# Nanobody mutants against an ArsR family regulator

The target is an ArsR family transcriptional regulator from Nitrososphaerota.

Target sequence: MNEDFDKRQMMDVLVDPNVSVILSELEDGEKDSIYLTKKLQISEDEIKSRLSYVTEHGFVIVRQDGKSTSFSVDRDKLNKIMESDENFASVVDGLTELDQFLN

Starting nanobody, numbered sequentially along its chain: QLQLVESGGGLVQAGGSMRLSCAASRNVRHMPMGWHRQAPGKQRELVAKIHLGYTTYADSVKGRFTISRDNTKNTVYLQMNSLKVEDTAVYYCAALDDGESAIYWGQGTQVTVSS

All structures and binding outcomes here are computed predictions, not laboratory measurements.

## 1. His30Phe + His51Tyr

Does His30Phe + His51Tyr do anything to binding at all?

Result: Yes, it weakens predicted binding, so the starting design remains the current lead.

In CDR1, Phe30 still rests on target Ser20 and Val21, but loses the Pro17 contact and the backbone hydrogen bond to Ser20. In CDR2, Tyr51 keeps the hydrogen bond to the backbone of target Leu14 but leaves Val15. The binder shifts, and its Arg29 loses polar links to target Ser24 and Glu25. Either mutation could be responsible.

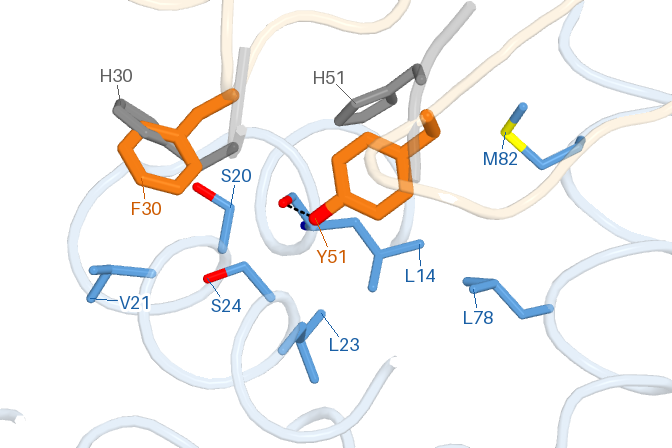
His30Phe and His51Tyr, with old side chains gray, new ones orange, and target residues including Leu14, Ser20 and Val21 blue. Each close-up shows one of several predicted models, with close polar atoms joined by dashes; some don't hold up in repeat predictions, and the text doesn't count them.

## 2. Lys49Met + Leu52Lys

Can Lys49Met + Leu52Lys be regarded as beneficial for engaging the target?

Result: No, it is predicted to be highly detrimental and is dropped.

In the current lead, CDR2 sets Lys49 against target Phe88 and Leu52 against target Leu23 and Ser24. The mutant cannot be placed reliably, so its contacts are unknown. Lysine at 52 may bring an unwelcome charge beside the target's hydrophobic Leu23 and positive Arg75.

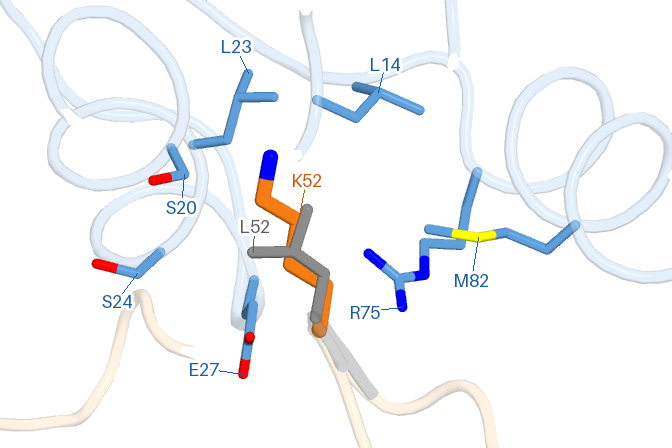
Leu52Lys laid onto the earlier design's pose, near target Leu23, Ser24 and Arg75.

## 3. Thr56Gly + Ser101Asn

Should Thr56Gly + Ser101Asn be considered a downgrade from the current lead?

Result: No, it is a predicted upgrade and becomes the current lead.

Position 56 in CDR2 has no consistent target contact before or after. In CDR3, Ser101 grazes target Leu95, and Asn101 gives up even that. The contacts do not explain the gain.

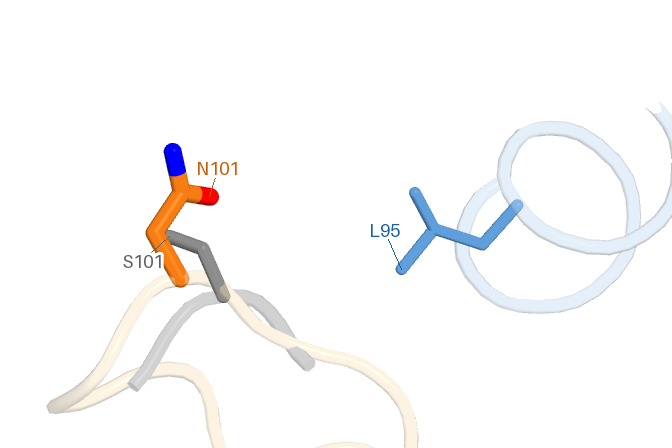
Ser101Asn with target Leu95.

## 4. Asp98Lys + Ile103Phe

Before Asp98Lys + Ile103Phe goes on the order sheet, does it hurt binding?

Result: No, it is predicted to help, and both CDR3 mutations carry forward.

Asp98 meets only Val15 on the target, whereas Lys98 also reaches target Asp16 and Pro17. Replacing a negative charge with a positive one beside an aspartate plausibly helps, although no salt bridge appears. Phe103 keeps isoleucine's contact with target Val92 but loses Leu95. Neither mutation can be credited alone.

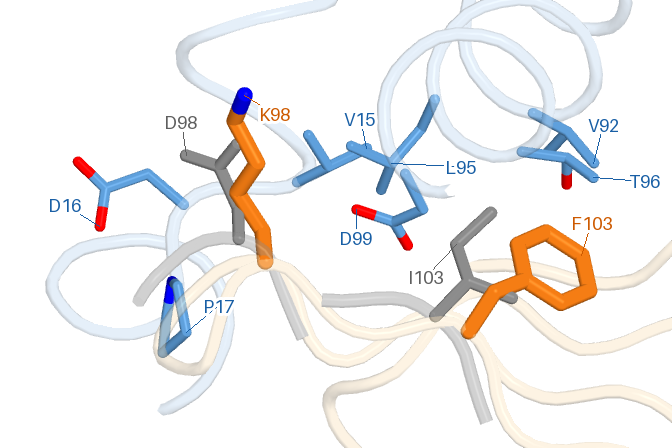
Asp98Lys and Ile103Phe with target Val15, Asp16, Pro17, Val92 and Leu95.

## 5. Arg29Leu + Tyr54Asn

Does Arg29Leu + Tyr54Asn have any effect on binding?

Result: Yes, it greatly weakens predicted binding and is dropped.

Arg29 in CDR1 hydrogen-bonds to the backbone of target Ser24 and forms a salt bridge with Glu25. A leucine side chain can do neither, and only brushes the surface. In CDR2, Tyr54 lies across target Asn79, Met82 and Glu83, while the smaller Asn54 touches Met82 and hydrogen-bonds to Asn79. Both sites lose contacts, so this mutant cannot separate their effects.

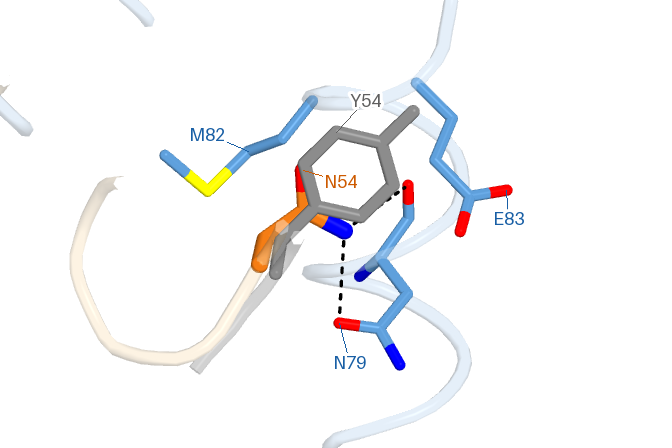
Tyr54Asn with target Asn79, Met82 and Glu83.

## 6. Pro32Leu + His51Phe

Is Pro32Leu + His51Phe beneficial for engaging the target?

Result: Yes, it is predicted to be beneficial and becomes the current lead.

In CDR1, Pro32 touches target Val15 and Phe88; Leu32 instead meets target Met11, Val15 and Val91. Phe51 gives up histidine's hydrogen bond to target Leu14 but nestles among Met11, Leu14, Val15, Ser20 and Met82. The pose shifts, bringing binder Leu46 onto target Val92 and breaking salt bridges to target Glu25 and Asp85. Fuller burial of this largely hydrophobic helical surface probably outweighs the polar losses.

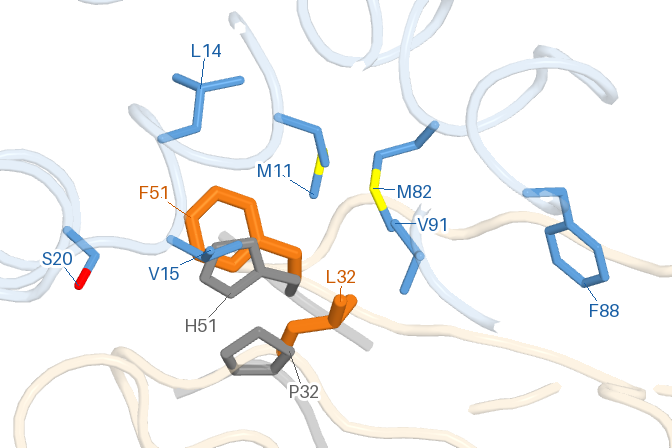
Pro32Leu and His51Phe among target Met11, Leu14, Val15, Met82 and Val91.

## 7. Phe51Trp + Phe103Ile

Is Phe51Trp + Phe103Ile a step down from the current lead?

Result: No, it is essentially a lateral move in the predictions, and is not kept.

Trp51 reaches target Leu23 and Leu78 but leaves Ser20, while binder Leu32 trades target Val15 for Met82. Phe103 touches target Leu95 and Asp99 in the current lead, and isoleucine retains only Leu95. The larger ring at 51 seems to fit here without a clear advantage.

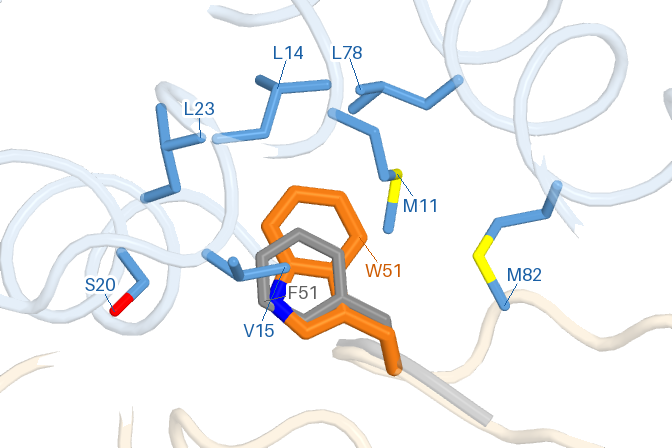
Phe51Trp among target Met11, Leu14, Leu23, Leu78 and Met82.

## 8. Leu32Phe + Phe103Met

Before we order Leu32Phe + Phe103Met, does it hurt binding?

Result: Yes, predicted binding suffers, and the current lead stays.

Phe32 keeps target Met11 but exchanges Val15 and Val91 for Met82 and Phe88. Met103 meets target Leu98 in place of Leu95 and Asp99, and binder Leu46 leaves target Val92. A rigid ring may fit between the valines less well than leucine, though the change at 103 could also contribute.

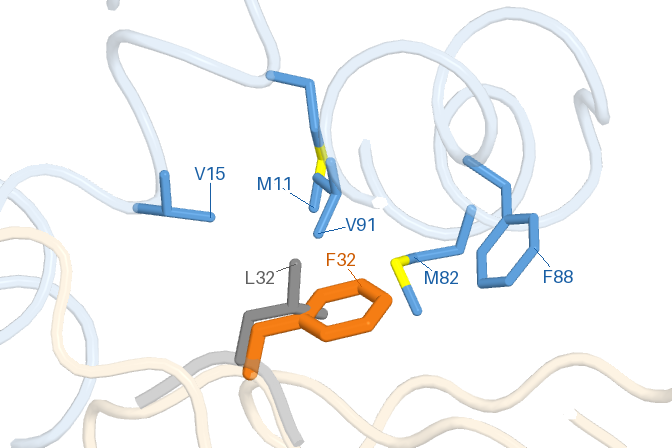
Leu32Phe with target Met11, Val15, Met82, Phe88 and Val91.

## 9. Lys98Tyr + Gly99Ala

Does Lys98Tyr + Gly99Ala change binding at all?

Result: Yes, it weakens predicted binding and is set aside.

Tyr98 covers target Val15, Asp16 and Pro17 as lysine does, and Ala99, like glycine, only skims Pro17. Elsewhere, binder His30, Leu32 and Leu46 each lose some packing, while Phe103 gains target Val92. The local contacts explain little; losing glycine's flexibility or lysine's charge may alter how CDR3 settles.

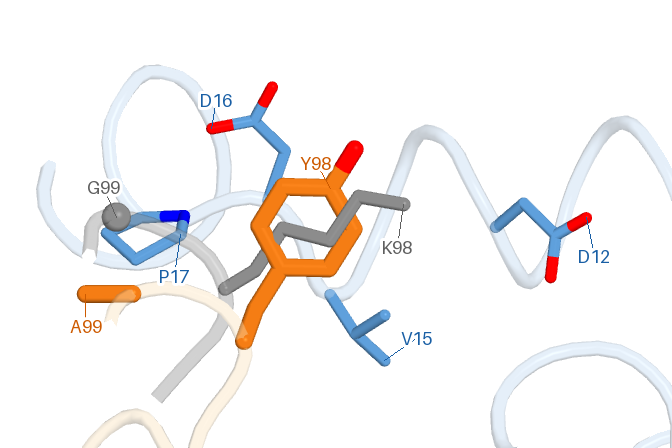
Lys98Tyr and Gly99Ala with target Asp12, Val15, Asp16 and Pro17.

## 10. Gly53Tyr + Tyr54Gln

Can Gly53Tyr + Tyr54Gln be counted as a benefit to binding?

Result: No, it is predicted to be severely detrimental and is dropped.

Gly53 in CDR2 scarcely meets target Glu27, whereas tyrosine presses against Glu27, Val73, Arg75 and Leu78. Gln54 keeps target Leu78, Asn79 and Met82 but loses both packing and a hydrogen bond with Arg75. Binder Leu32 and Leu46 also leave target Val91 and Val92, respectively. Added contact need not help: the loop may depend on glycine's small size or backbone freedom.

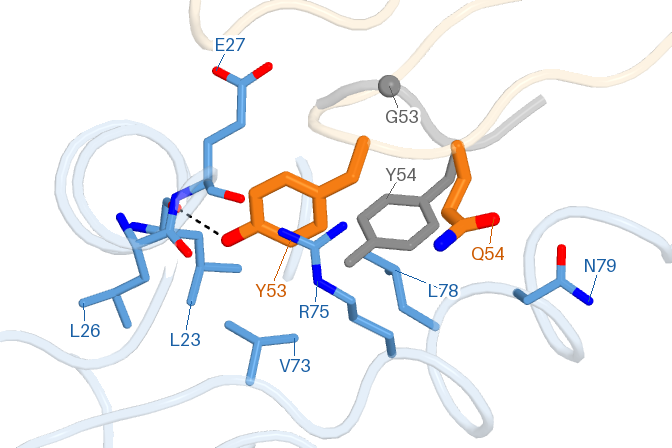
Gly53Tyr and Tyr54Gln with target Glu27, Val73, Arg75, Leu78 and Asn79.

## 11. Asn101His + Ala102Pro

Would Asn101His + Ala102Pro be a downgrade from the current lead?

Result: No, it is predicted to be about level, and is not adopted.

Both CDR3 positions lose their faint touch on target Leu98. The binder shifts, bringing its Leu32 and His36 onto target Phe88 while contacts with target Val91 and Val92 lapse. Positions 101 and 102 appear peripheral, and the exchanges elsewhere may cancel out.

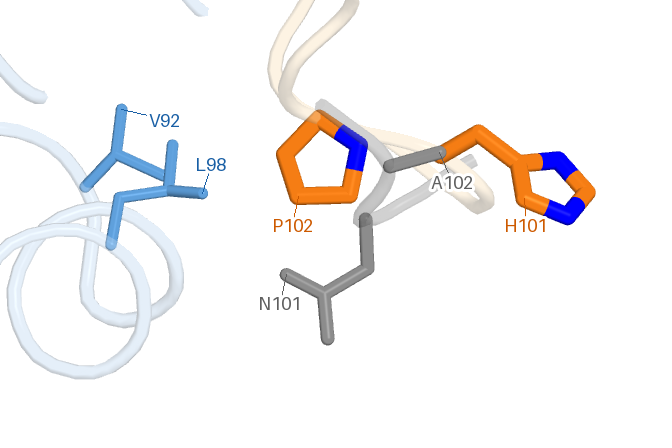
Asn101His and Ala102Pro with target Val92 and Leu98.

## 12. Arg29Lys + Tyr54Leu

If we order Arg29Lys + Tyr54Leu, should we expect binding to suffer?

Result: No, the prediction is essentially neutral, and the current lead stays.

Lys29 preserves the positive charge and the hydrogen bond to the backbone of target Ser24, though not arginine's salt bridge, which is now with Glu27. Leu54 still lies against target Arg75, Leu78 and Asn79 but loses Met82 and the hydrogen bond to Arg75. The backbone of binder Leu52 bonds to that arginine instead, perhaps compensating.

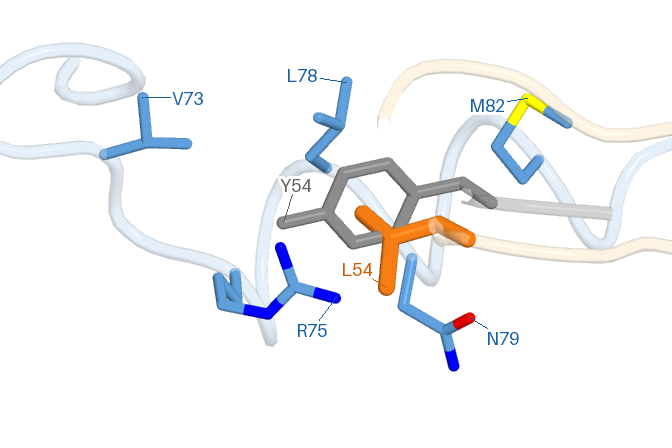
Tyr54Leu with target Arg75, Leu78, Asn79 and Met82.

## 13. Lys98Asn + Phe103Glu

Does Lys98Asn + Phe103Glu do anything to binding?

Result: Not really, it is predicted to be neutral and is not carried forward.

Asn98 keeps target Val15 and trades Asp16 and Pro17 for a hydrogen bond to the backbone of Asp12. Glu103 leaves target Asp99 and only grazes Leu95, which also loses contact with binder Leu96. Unless the new bond masks the losses, neither the charge at 98 nor the ring at 103 seems to contribute much.

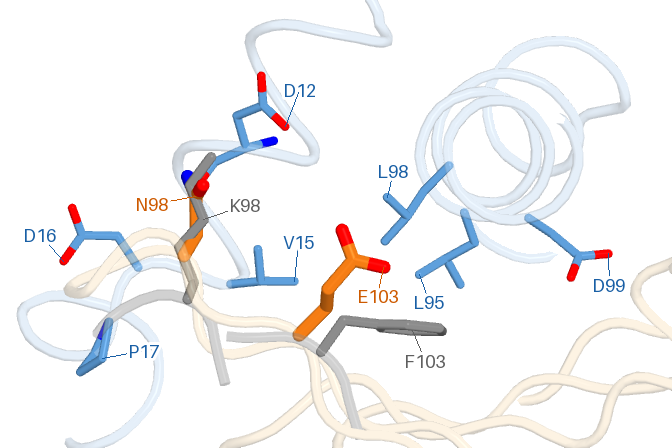
Lys98Asn and Phe103Glu with target Asp12, Val15, Leu95 and Asp99.

## 14. Phe51Trp + Tyr54Trp

Does Phe51Trp + Tyr54Trp benefit engagement of the target?

Result: No, it is predicted to be detrimental and is dropped.

Trp51 adds target Leu23 and Leu78. Trp54 leaves target Arg75 but gains Glu27, Val73 and a hydrogen bond to Asn79. The binder moves, however, and its His30 loses target Pro17 and the bond to Ser20, while Arg29 loses its packing against target Ser24. Since mutant 7 tolerates Trp51, Trp54 or the combined bulk may be displacing CDR1.

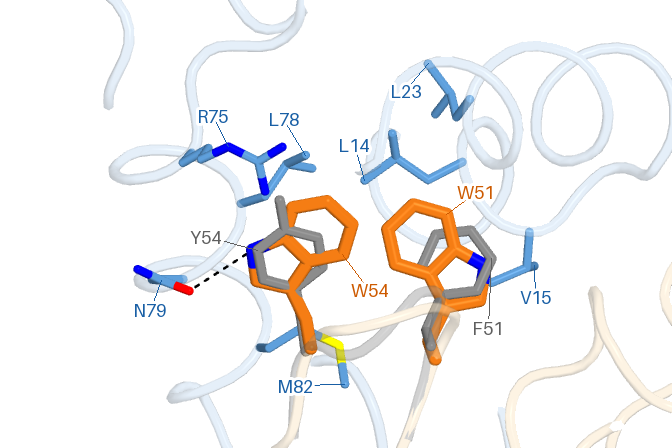
Phe51Trp and Tyr54Trp with target Leu14, Leu23, Arg75, Leu78 and Asn79.

## 15. Tyr54Asn + Ala102Val

Should Tyr54Asn + Ala102Val count as a downgrade?

Result: No, it is a predicted lateral move, leaving the current lead in place.

Asn54 loses target Arg75 but retains Leu78, Asn79 and Met82, and binder Phe51 and Leu52 pick up that same Leu78. Val102, like alanine, only brushes target Leu98. Tolerance of Asn54 points to Arg29Leu as the main problem in mutant 5, although the surrounding sequence differs.

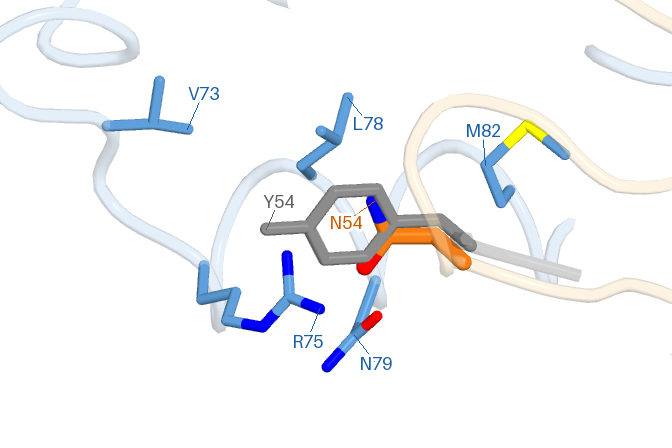
Tyr54Asn with target Arg75, Leu78, Asn79 and Met82.

## 16. Thr55Trp + Leu96Trp

Before Thr55Trp + Leu96Trp is ordered, does it harm binding?

Result: Yes, predicted binding suffers badly, and the mutant is dropped.

In CDR2, Thr55 skims target Met82 and Glu83, and tryptophan skims only Met82. In CDR3, Trp96 meets target Leu95 as leucine does. Binder Leu32 loses target Val15, while binder Arg44 and Gly53 gain polar links to target Asp99 and Glu27. The bulky rings may fit poorly, but the contacts do not explain so large a decline.

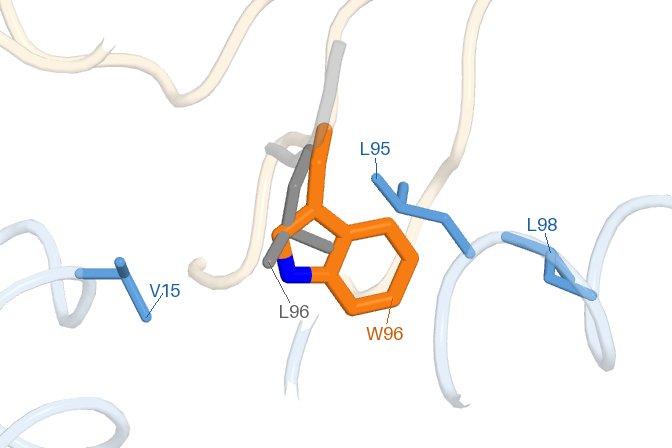
Leu96Trp with target Val15, Leu95 and Leu98.

## 17. Thr55Leu + Ala58Arg

Does Thr55Leu + Ala58Arg make any difference to binding?

Result: Not really, predicted binding is about the same, and the current lead stays.

Leu55 only grazes target Met82, and Arg58 loses alanine's slight touch on target Phe88. Binder Phe51 gains target Leu78. Both mutated CDR2 positions seem to lie at the rim, with room for these side chains.

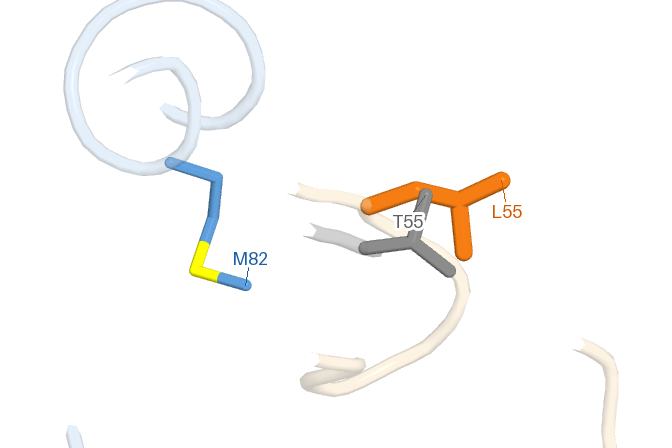
Thr55Leu with target Met82.

## 18. Arg29Glu + Tyr54Met

Can Arg29Glu + Tyr54Met be regarded as beneficial?

Result: No, it is predicted to be detrimental and is not kept.

Glu29 still touches target Ser24 but loses the hydrogen bond, and puts a negative charge beside target Glu27 where there was a salt bridge. Met54 loses target Arg75, as the tolerated Asn54 of mutant 15 does, so the charge reversal is the likelier cause. Binder Leu32 and Lys98 also lose some packing.

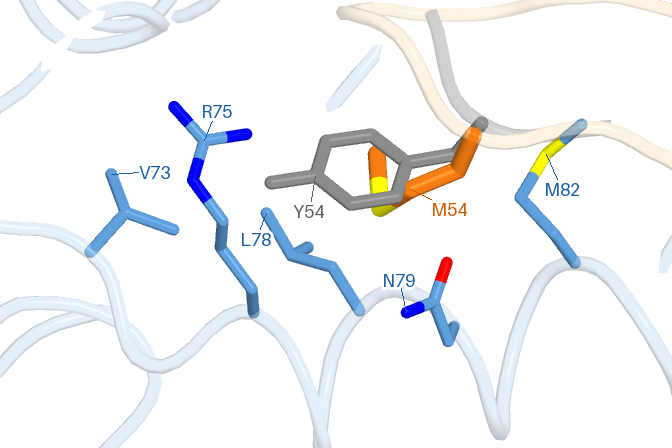
Tyr54Met with target Arg75, Leu78, Asn79 and Met82.

## The best design and what this target wants

The best design is mutant 6, carrying Pro32Leu + His51Phe + Thr56Gly + Asp98Lys + Ser101Asn + Ile103Phe. It is predicted to bind far better than the start, with a confidently modelled interface.

Final sequence: QLQLVESGGGLVQAGGSMRLSCAASRNVRHMLMGWHRQAPGKQRELVAKIFLGYTGYADSVKGRFTISRDNTKNTVYLQMNSLKVEDTAVYYCAALDKGENAFYWGQGTQVTVSS

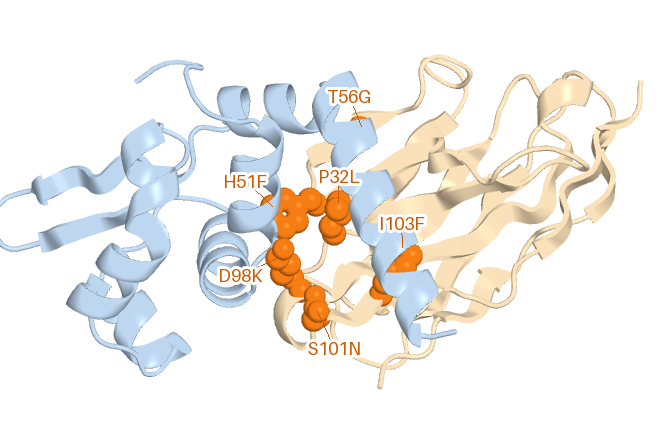
The whole final complex, with the target pale blue, the binder pale orange, and side chains that differ from the start as orange spheres.

The predictions favor a hydrophobic center, with binder Leu32 and Phe51 covering target Met11, Leu14, Val15, Met82 and Val91. Beside it, they favor a positive hydrogen-bond donor, arginine or lysine, at binder position 29, facing target Ser24 and Glu27. They also favor keeping His30 against target Pro17, Ser20 and Val21, Leu52 against target Leu23 and Ser24, and Leu96 against target Leu95.

Binder position 54 accepts tyrosine, leucine or asparagine in suitable combinations, and positions 58, 98 and 101 to 103 allow some variety. Because the mutations come in pairs, each single-position preference is an inference. With that caution, the predictions argue against leucine or glutamate at 29, phenylalanine at 32, lysine at 52, a bulky replacement for Gly53, and paired tryptophans at 51 and 54 or at 55 and 96.